Edits to an antibody Fv modelled against a TfoX C-terminal domain-containing protein

The starting design is an antibody Fv that sits against a largely helical patch of a TfoX C-terminal domain-containing protein from Betaproteobacteria. All structures and binding effects described here are computed predictions rather than measurements.

Target sequence: MTTTTTNTTTTPTPIERTPNIGPTLASELRGVGIDSLEALMRVGFWDAWLQLRRVNPERDGVPACLALAGAVAGVRWNHLPPRVRADIRQRVKAART

Starting design: VH: QVQLQQPGAELVKPGASVKLSCKASGYTFTEYYIHWVKQRPGHGLEWIGEIFPLINLINYNEKIQKKATLTADKSSSTAFMQLSSLTSEDSAVYYCARQYDIDPLDVWGAGTTVTVSS VL: DILLTQSPAILSVSPGERVSFSCRASQSIKNKLHWYQQRTNGSPRLLIKYANQLASGIPSRFSGSGSGTDFTLSINSVESEDIANYYCQQNLTSSSTFGSGTKLEIK

Predicted starting complex, target first:
Amino acid sequence: MTTTTTNTTTTPTPIERTPNIGPTLASELRGVGIDSLEALMRVGFWDAWLQLRRVNPERDGVPACLALAGAVAGVRWNHLPPRVRADIRQRVKAART
Amino acid sequence: QVQLQQPGAELVKPGASVKLSCKASGYTFTEYYIHWVKQRPGHGLEWIGEIFPLINLINYNEKIQKKATLTADKSSSTAFMQLSSLTSEDSAVYYCARQYDIDPLDVWGAGTTVTVSS
Amino acid sequence: DILLTQSPAILSVSPGERVSFSCRASQSIKNKLHWYQQRTNGSPRLLIKYANQLASGIPSRFSGSGSGTDFTLSINSVESEDIANYYCQQNLTSSSTFGSGTKLEIK
């Protein structure tokens, strides 16, 4: 899928060039209409993860959700504060029910 | 100096909504949770919820009727709590407080007194 | 769902006396128990963190003890400025809980 943008002051960061987002995850995000970091930030990491899981229920692990959170935060996911990572793990676990 | 600034008072009518602000200064806003705590006159402290602004991670107290919606604006270092469908039971002082990681609430705002009256 | 029970509801003592505040948790919260002071018309102020550690700027007459379910805040020589409500709080779980408070009065 090709990213199309209207030039204003800045060009969106393609999701493939977003830190924490590998090729497989980038492809899945494009599949749900999230093609840039800016789009991911508007959707939010949790709603983005829920959309991925709805389309592919096997994408139910913590690593993808942490990667999305890291991308939104602008840090590597393992640099998120320990309590934040723990909260995300619990939220993912609770959503599996 | 580290501060959480809150407006002093809000007078509102039953059934209305109000948006309370908590402006942070003197520290990196996105590194701390912001908590909201309710205190009715003559009563103790009741935890409403928390937000981690960097990624908009929000948790609410599930044991009370949901009245609050928490948001944050990173660019202005301000947390917000909107209270909806107000009744006299919502008349209280509302505090914001910050938390670093697993530590206790070390800095508190002065609180906003919300009065719901006809 | 962790309940914190504070007792008594009111403590009335003379200046210079030692006073102790009790907080009991309905299940073990390890050392995740913190104490706050709230003076009339004031905001809560952190006094003791992790059951027994003084917060920054808190006078040494304050101390905390306990672990698990039974916790105590003590003032070894009460001063008039200590007139306040005292609250315990647990943050072991994400759904943080406050005790009902104990009011300290000075004769």

Heavy- and light-chain residues carry the prefixes H: and L: and are numbered sequentially along each chain; target residues have no prefix. In CDR-H2, H:F52 rests on P81 and V84, H:L54 on A73, H:I55 on F45, A69, V72 and A73, and H:L57 on F45 and D87. The H:I58 backbone hydrogen-bonds to R91. H:E50 forms a salt bridge with R83 but lies near the like-charged D87. In CDR-H1, H:Y33 lies against R83 and V84 and hydrogen-bonds to D87. From CDR-H3, H:Q99 hydrogen-bonds to R83, H:D101 bonds to its backbone, and H:I102 leans on it. Each trial is built on and compared with the best design so far, called the incumbent.

Trial 1 tests H:I102D, and predicted binding goes up. The isoleucine lay against R83, whereas the aspartate only grazes it, and the H:Q99 hydrogen bond is lost. The contacts alone do not explain the gain, although a negative charge plausibly suits the neighbourhood of an arginine. This variant becomes the incumbent.

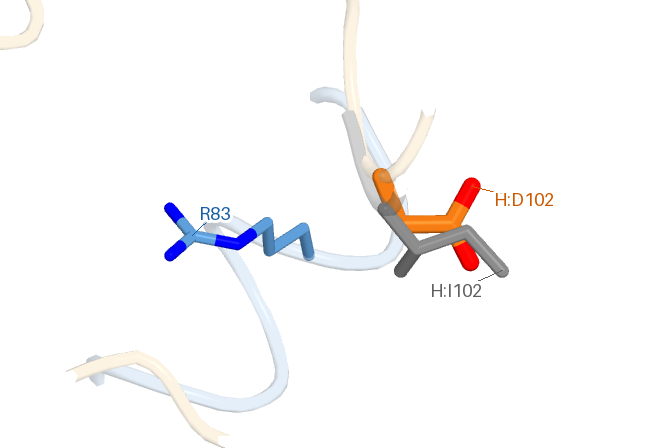
H:I102D is shown beside target R83, with the old side chain in gray, the new one in orange and the target in blue. Only one of the repeated predictions is pictured each time, with dashes for its possible hydrogen bonds; the discussion ignores those that don't recur across predictions.

In trial 2, the result for H:F52I + H:N59Y + H:D101Y is likely much worse binding. Previously H:F52 covered P81 and V84, H:N59 brushed D87 and R91, and H:D101 bonded to the R83 backbone. The variant cannot be placed reliably on the target, so its contacts are unknown and no one edit can be blamed. The incumbent stays.

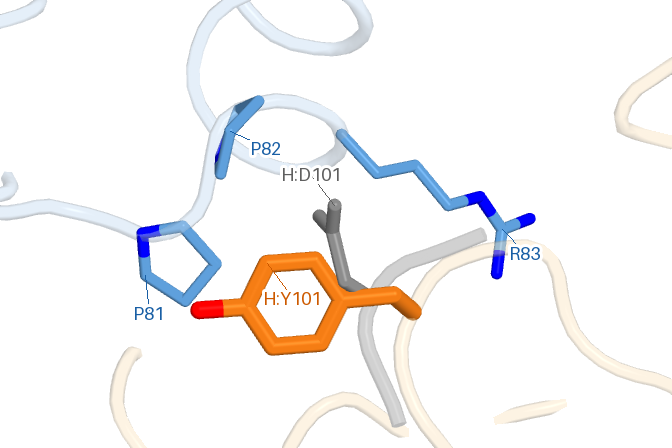
H:D101Y is shown with target P81, P82 and R83.

Upon H:E50D + H:F52V + H:D101N in trial 3, the complex is predicted to form about as readily. The shorter H:D50 gives up the R83 salt bridge but also escapes D87. H:V52 keeps V84 and loses P81, H:N101 preserves the bond to the R83 backbone, and H:I55 leaves V72. R83 meanwhile gains a salt bridge with H:D102 and backbone hydrogen bonds with L:N91 and L:T93, which may offset the losses. The edits are not kept.

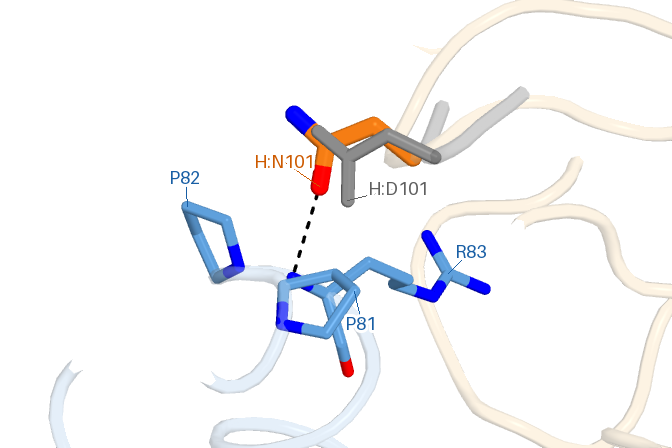
H:D101N is shown with target P81, P82 and R83.

For the H:L57I variant of trial 4, the computed strength of binding shrinks. In the incumbent, the leucine lies along V84, D87 and R91; the isoleucine rests on F45 instead. Branching closer to the backbone probably fits this helix face less well, even though H:Q99 regains its bond to R83. Leucine is retained.

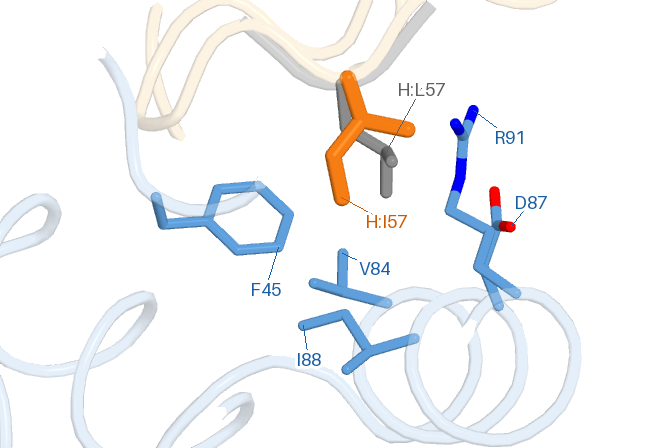
H:L57I is shown with target F45, V84, D87, I88 and R91.

Trial 5 models H:F52Y, which appears to leave binding essentially unaffected. Both rings cover P81 and V84, and the added hydroxyl makes no new bond to the target. The incumbent is unchanged.

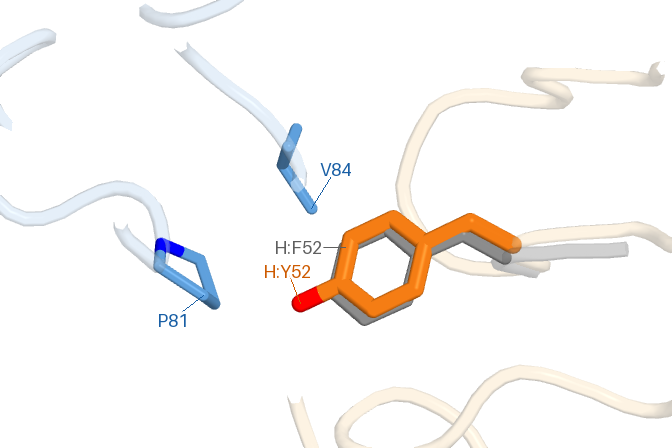
H:F52Y is shown with target P81 and V84.

Trial 6 tests H:I55V + H:L57D + H:D101N, and predicted affinity falls sharply. No dependable bound arrangement emerges. The edits trim the side chain covering F45, A69, V72 and A73, replace a leucine beside V84 and the acidic D87 with a negative charge, and neutralize a partner of the R83 backbone. Since H:D101N was tolerated within trial 3, the CDR-H2 edits are the likelier cause. The set is discarded.

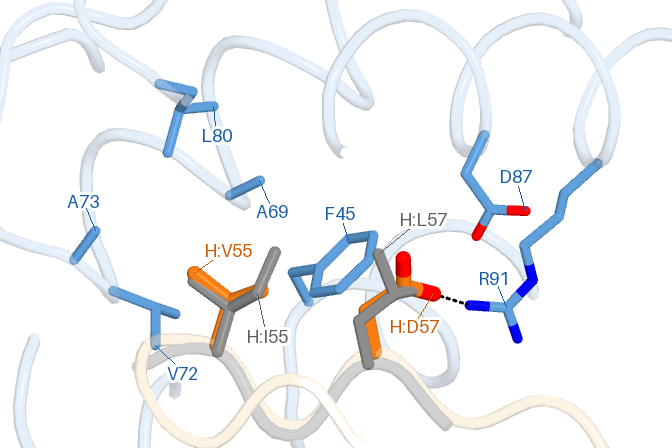
H:I55V and H:L57D are shown with target F45, A69, V72, A73, L80, D87 and R91.

In trial 7, the result for L:L92P is likely no change in binding. This CDR-L3 leucine has no consistent contact with the target, and the proline only skims R83. The H:Q99 bond to R83 returns without evident benefit, and the edit is not adopted here.

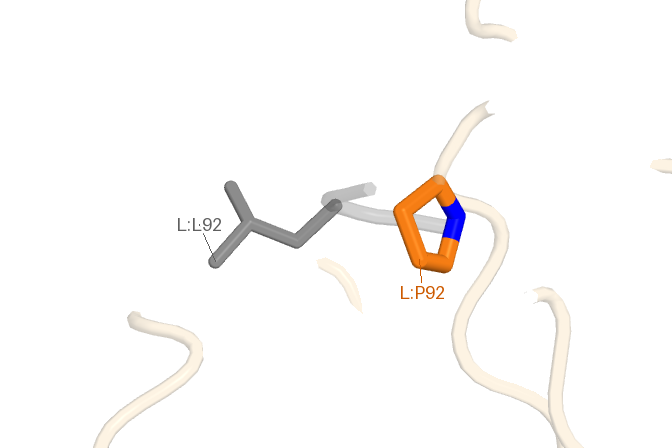
L:L92P is shown with the old binder laid onto the new pose and no target residue near enough to draw.

Upon H:L54A in trial 8, the complex is predicted to form more readily. The leucine pressed against A73, while the alanine lightly contacts V72 and A73, and H:Q99 again bonds to R83. A smaller side chain may let CDR-H2 settle more comfortably against this helix, though the contacts do not establish that. The new incumbent carries H:I102D + H:L54A.

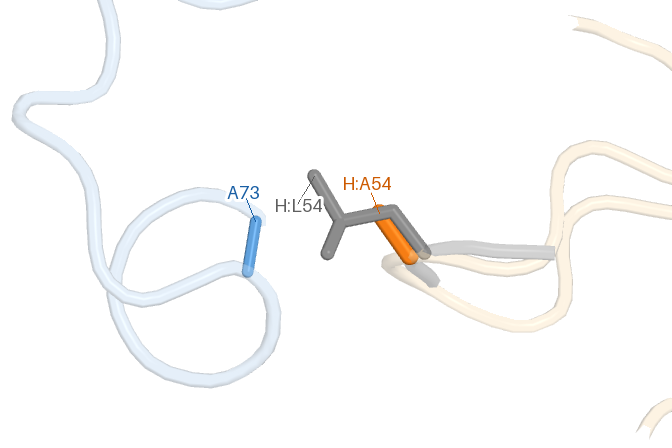
H:L54A is shown beside target A73.

For the H:L57Y variant of trial 9, the modelled strength of binding declines. Tyrosine meets F45, D87 and R91, just as leucine does in this incumbent, and H:D101 and H:D102 come to lie against R83. These contacts offer no clear explanation, but together with trial 4 the result suggests a site particular about side-chain shape. Leucine stays.

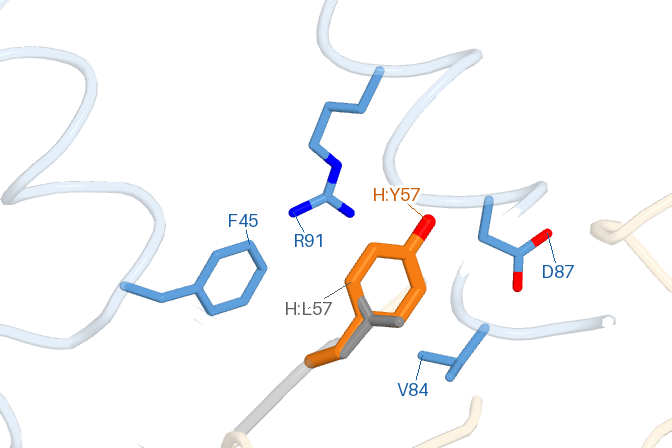
H:L57Y is shown with target F45, V84, D87 and R91.

Trial 10 models H:F52Y + L:L92P + L:S94G, which appears to enhance binding. H:Y52 keeps P81 and V84, and position L:92, previously out of contact, now makes a backbone hydrogen bond to R83. L:G94 brushes R83 and D87, where serine brushed only R83. H:Y33 and the L:N91 backbone also gain bonds to R83, and H:D101 settles against P81.

The first two edits were each neutral on an earlier incumbent, and L:S94G is untested alone, so the credit belongs to the set. Proline and glycine may together reshape CDR-L3 so that its backbone faces the arginine. All three edits enter the incumbent.

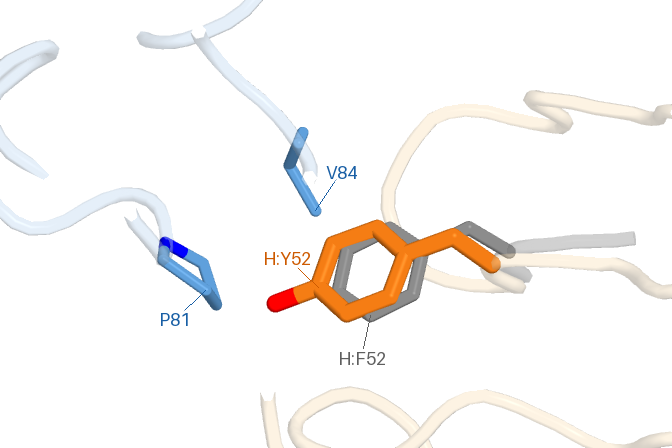
H:F52Y is shown with target P81 and V84.

Trial 11 tests H:A54V + H:I55V + L:T93G, and predicted affinity drops steeply. H:V54 still meets A73, but H:V55 no longer reaches A69. L:T93 lay against A86, D87 and Q90, whereas glycine merely grazes R83. H:Y33 and L:N91 lose their bonds to R83, and H:D101 shifts from P81 toward R83. Thinner packing on both chains may explain the loss, and the incumbent stands.

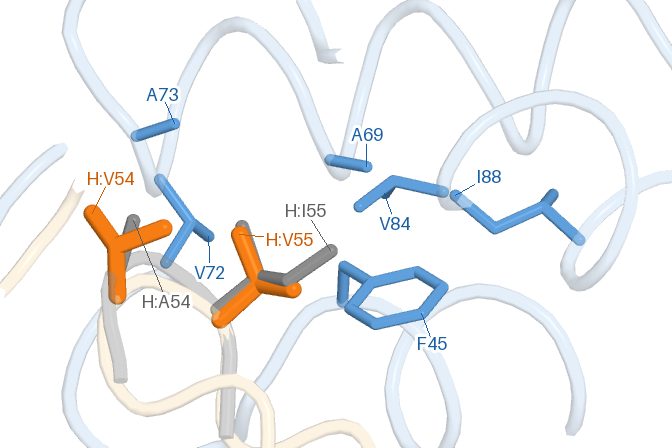
H:I55V and H:A54V are shown with target F45, A69, V72, A73, V84 and I88.

In trial 12, the result for H:D102E is likely unchanged binding. The aspartate now rests against R83, and the longer glutamate contacts it more lightly. As in trial 1, charge seems to matter more here than close packing. Aspartate is retained.

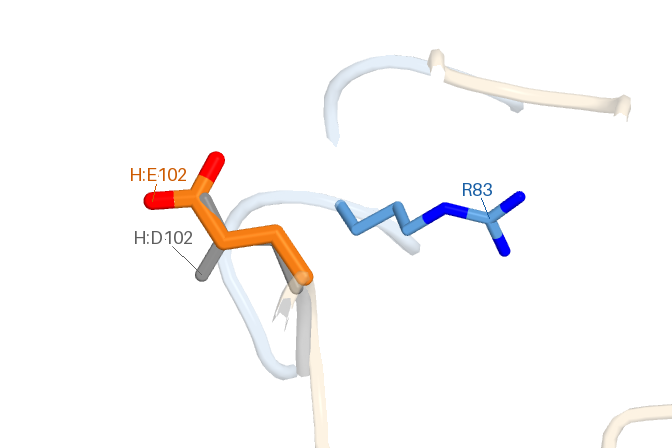
H:D102E is shown beside target R83.

Upon H:Y33E + H:D101S + L:S95P in trial 13, the complex is predicted to form less readily. H:E33 makes a salt bridge with R83, but the tyrosine's packing and hydrogen bonds with R83 and V84 are gone. H:S101 loses the bond to the R83 backbone and only skims P81, P82 and R83. L:P95 forfeits the serine's backbone bond to R83, and L:T93 leaves Q90. The added charge pair apparently cannot repay these losses, and the set is dropped.

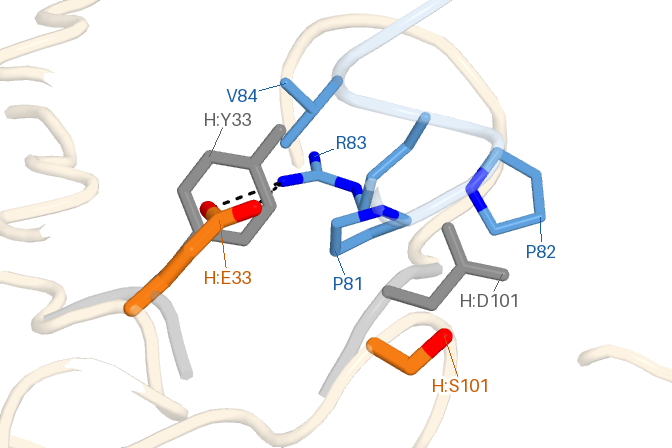
H:Y33E and H:D101S are shown with target P81, P82, R83 and V84.

For the H:E50M + H:A54Y + H:D102I variant of trial 14, computed binding weakens greatly. Two negative charges near R83 disappear, along with the H:E50 salt bridge. H:Y54 gains a bond to the A73 backbone, but H:Y52 leaves P81 and H:I55 leaves A69. H:Y33 switches its bond from R83 to D87, L:G94 also bonds to D87, and H:L57 reaches I88. Lost charge and added bulk may both contribute, consistent with trials 1 and 8. The incumbent remains.

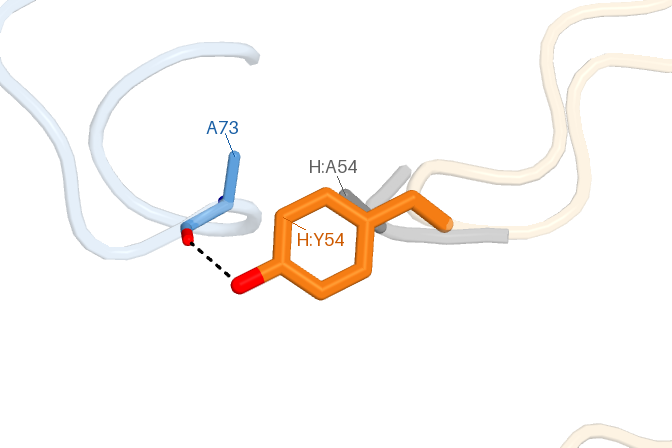
H:A54Y is shown beside target A73.

Trial 15 models H:Y52M + H:I55S + H:D102S, which appears to impair binding severely. Methionine keeps V84 but not P81, the small polar H:S55 only skirts the nonpolar patch that isoleucine covered, and H:S102 offers R83 no countercharge. H:D101 also leaves P81, and L:N91 and L:P92 lose their backbone bonds to R83. The edits cannot be separated, and none is kept.

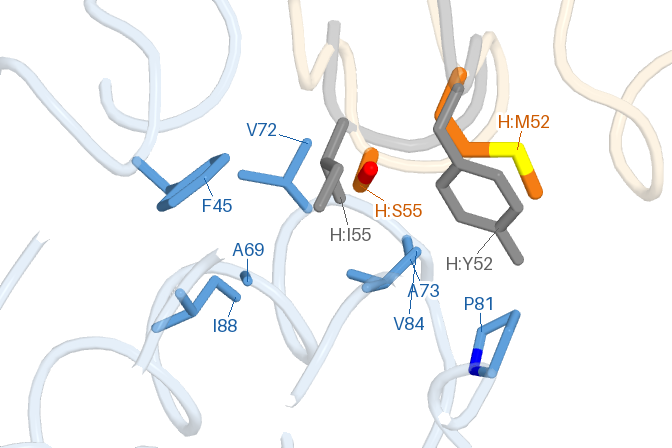
H:I55S and H:Y52M are shown with target F45, A69, V72, A73, P81, V84 and I88.

Trial 16 tests H:Y52V, and predicted affinity falls by a large margin. Valine touches V84 but no longer spans to P81, and H:L57 loses V84. This isolated edit suggests that the ring matters in this design. Valine was tolerated in trial 3, but on an earlier incumbent and with new R83 contacts that may have compensated. Tyrosine stays.

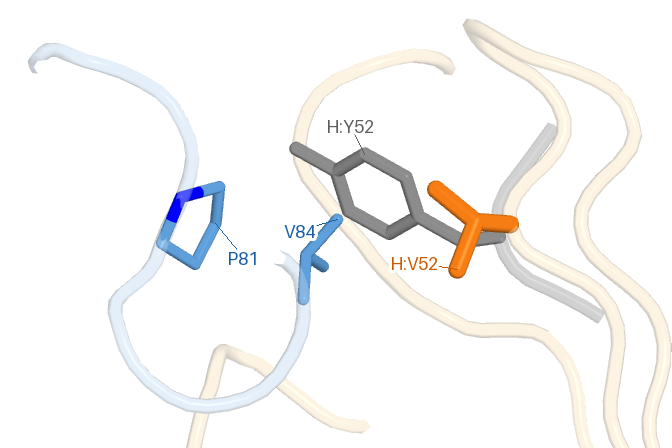
H:Y52V is shown with target P81 and V84.

The best design overall comes from trial 10 and carries H:F52Y + H:L54A + H:I102D + L:L92P + L:S94G. It is predicted to bind far better than the starting design, with a confidently modelled interface.

Final design: VH: QVQLQQPGAELVKPGASVKLSCKASGYTFTEYYIHWVKQRPGHGLEWIGEIYPAINLINYNEKIQKKATLTADKSSSTAFMQLSSLTSEDSAVYYCARQYDDDPLDVWGAGTTVTVSS VL: DILLTQSPAILSVSPGERVSFSCRASQSIKNKLHWYQQRTNGSPRLLIKYANQLASGIPSRFSGSGSGTDFTLSINSVESEDIANYYCQQNPTGSSTFGSGTKLEIK

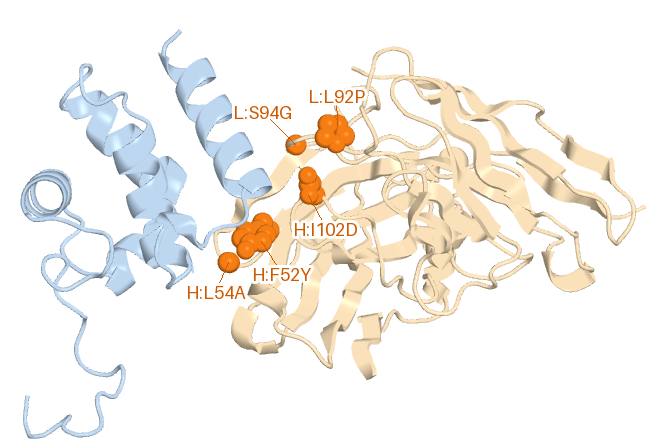
The whole final complex is shown with the target in pale blue, the binder in pale orange and the side chains that differ from the start as orange spheres.

Against this target, the predictions favor surrounding R83 with acidic side chains and hydrogen-bond partners. H:E50 supplies the salt bridge, H:102 accepts aspartate or glutamate, and H:D101 bonds to the arginine's backbone. H:Y33 adds packing and hydrogen bonding, while CDR-L3, with L:P92 and L:G94, offers backbone bonds from L:N91, L:P92 and L:S95. Further along the helix, L:T93 covers A86, D87 and Q90, H:N59 bonds to D87 and R91, and the H:I58 backbone bonds to R91.

On the nonpolar surface, the predictions favor an aromatic ring at H:52 across P81 and V84, a small residue at H:54 beside A73, and leucine at H:57 between F45, V84, D87 and R91. They also favor keeping H:I55 over F45, A69, V72 and A73, although it was changed only in combinations. They argue against valine at H:52 in the final design, isoleucine or tyrosine at H:57 and hydrophobic bulk at H:54 or H:102, and more tentatively against smaller or polar replacements at H:55 or a negative charge at H:57.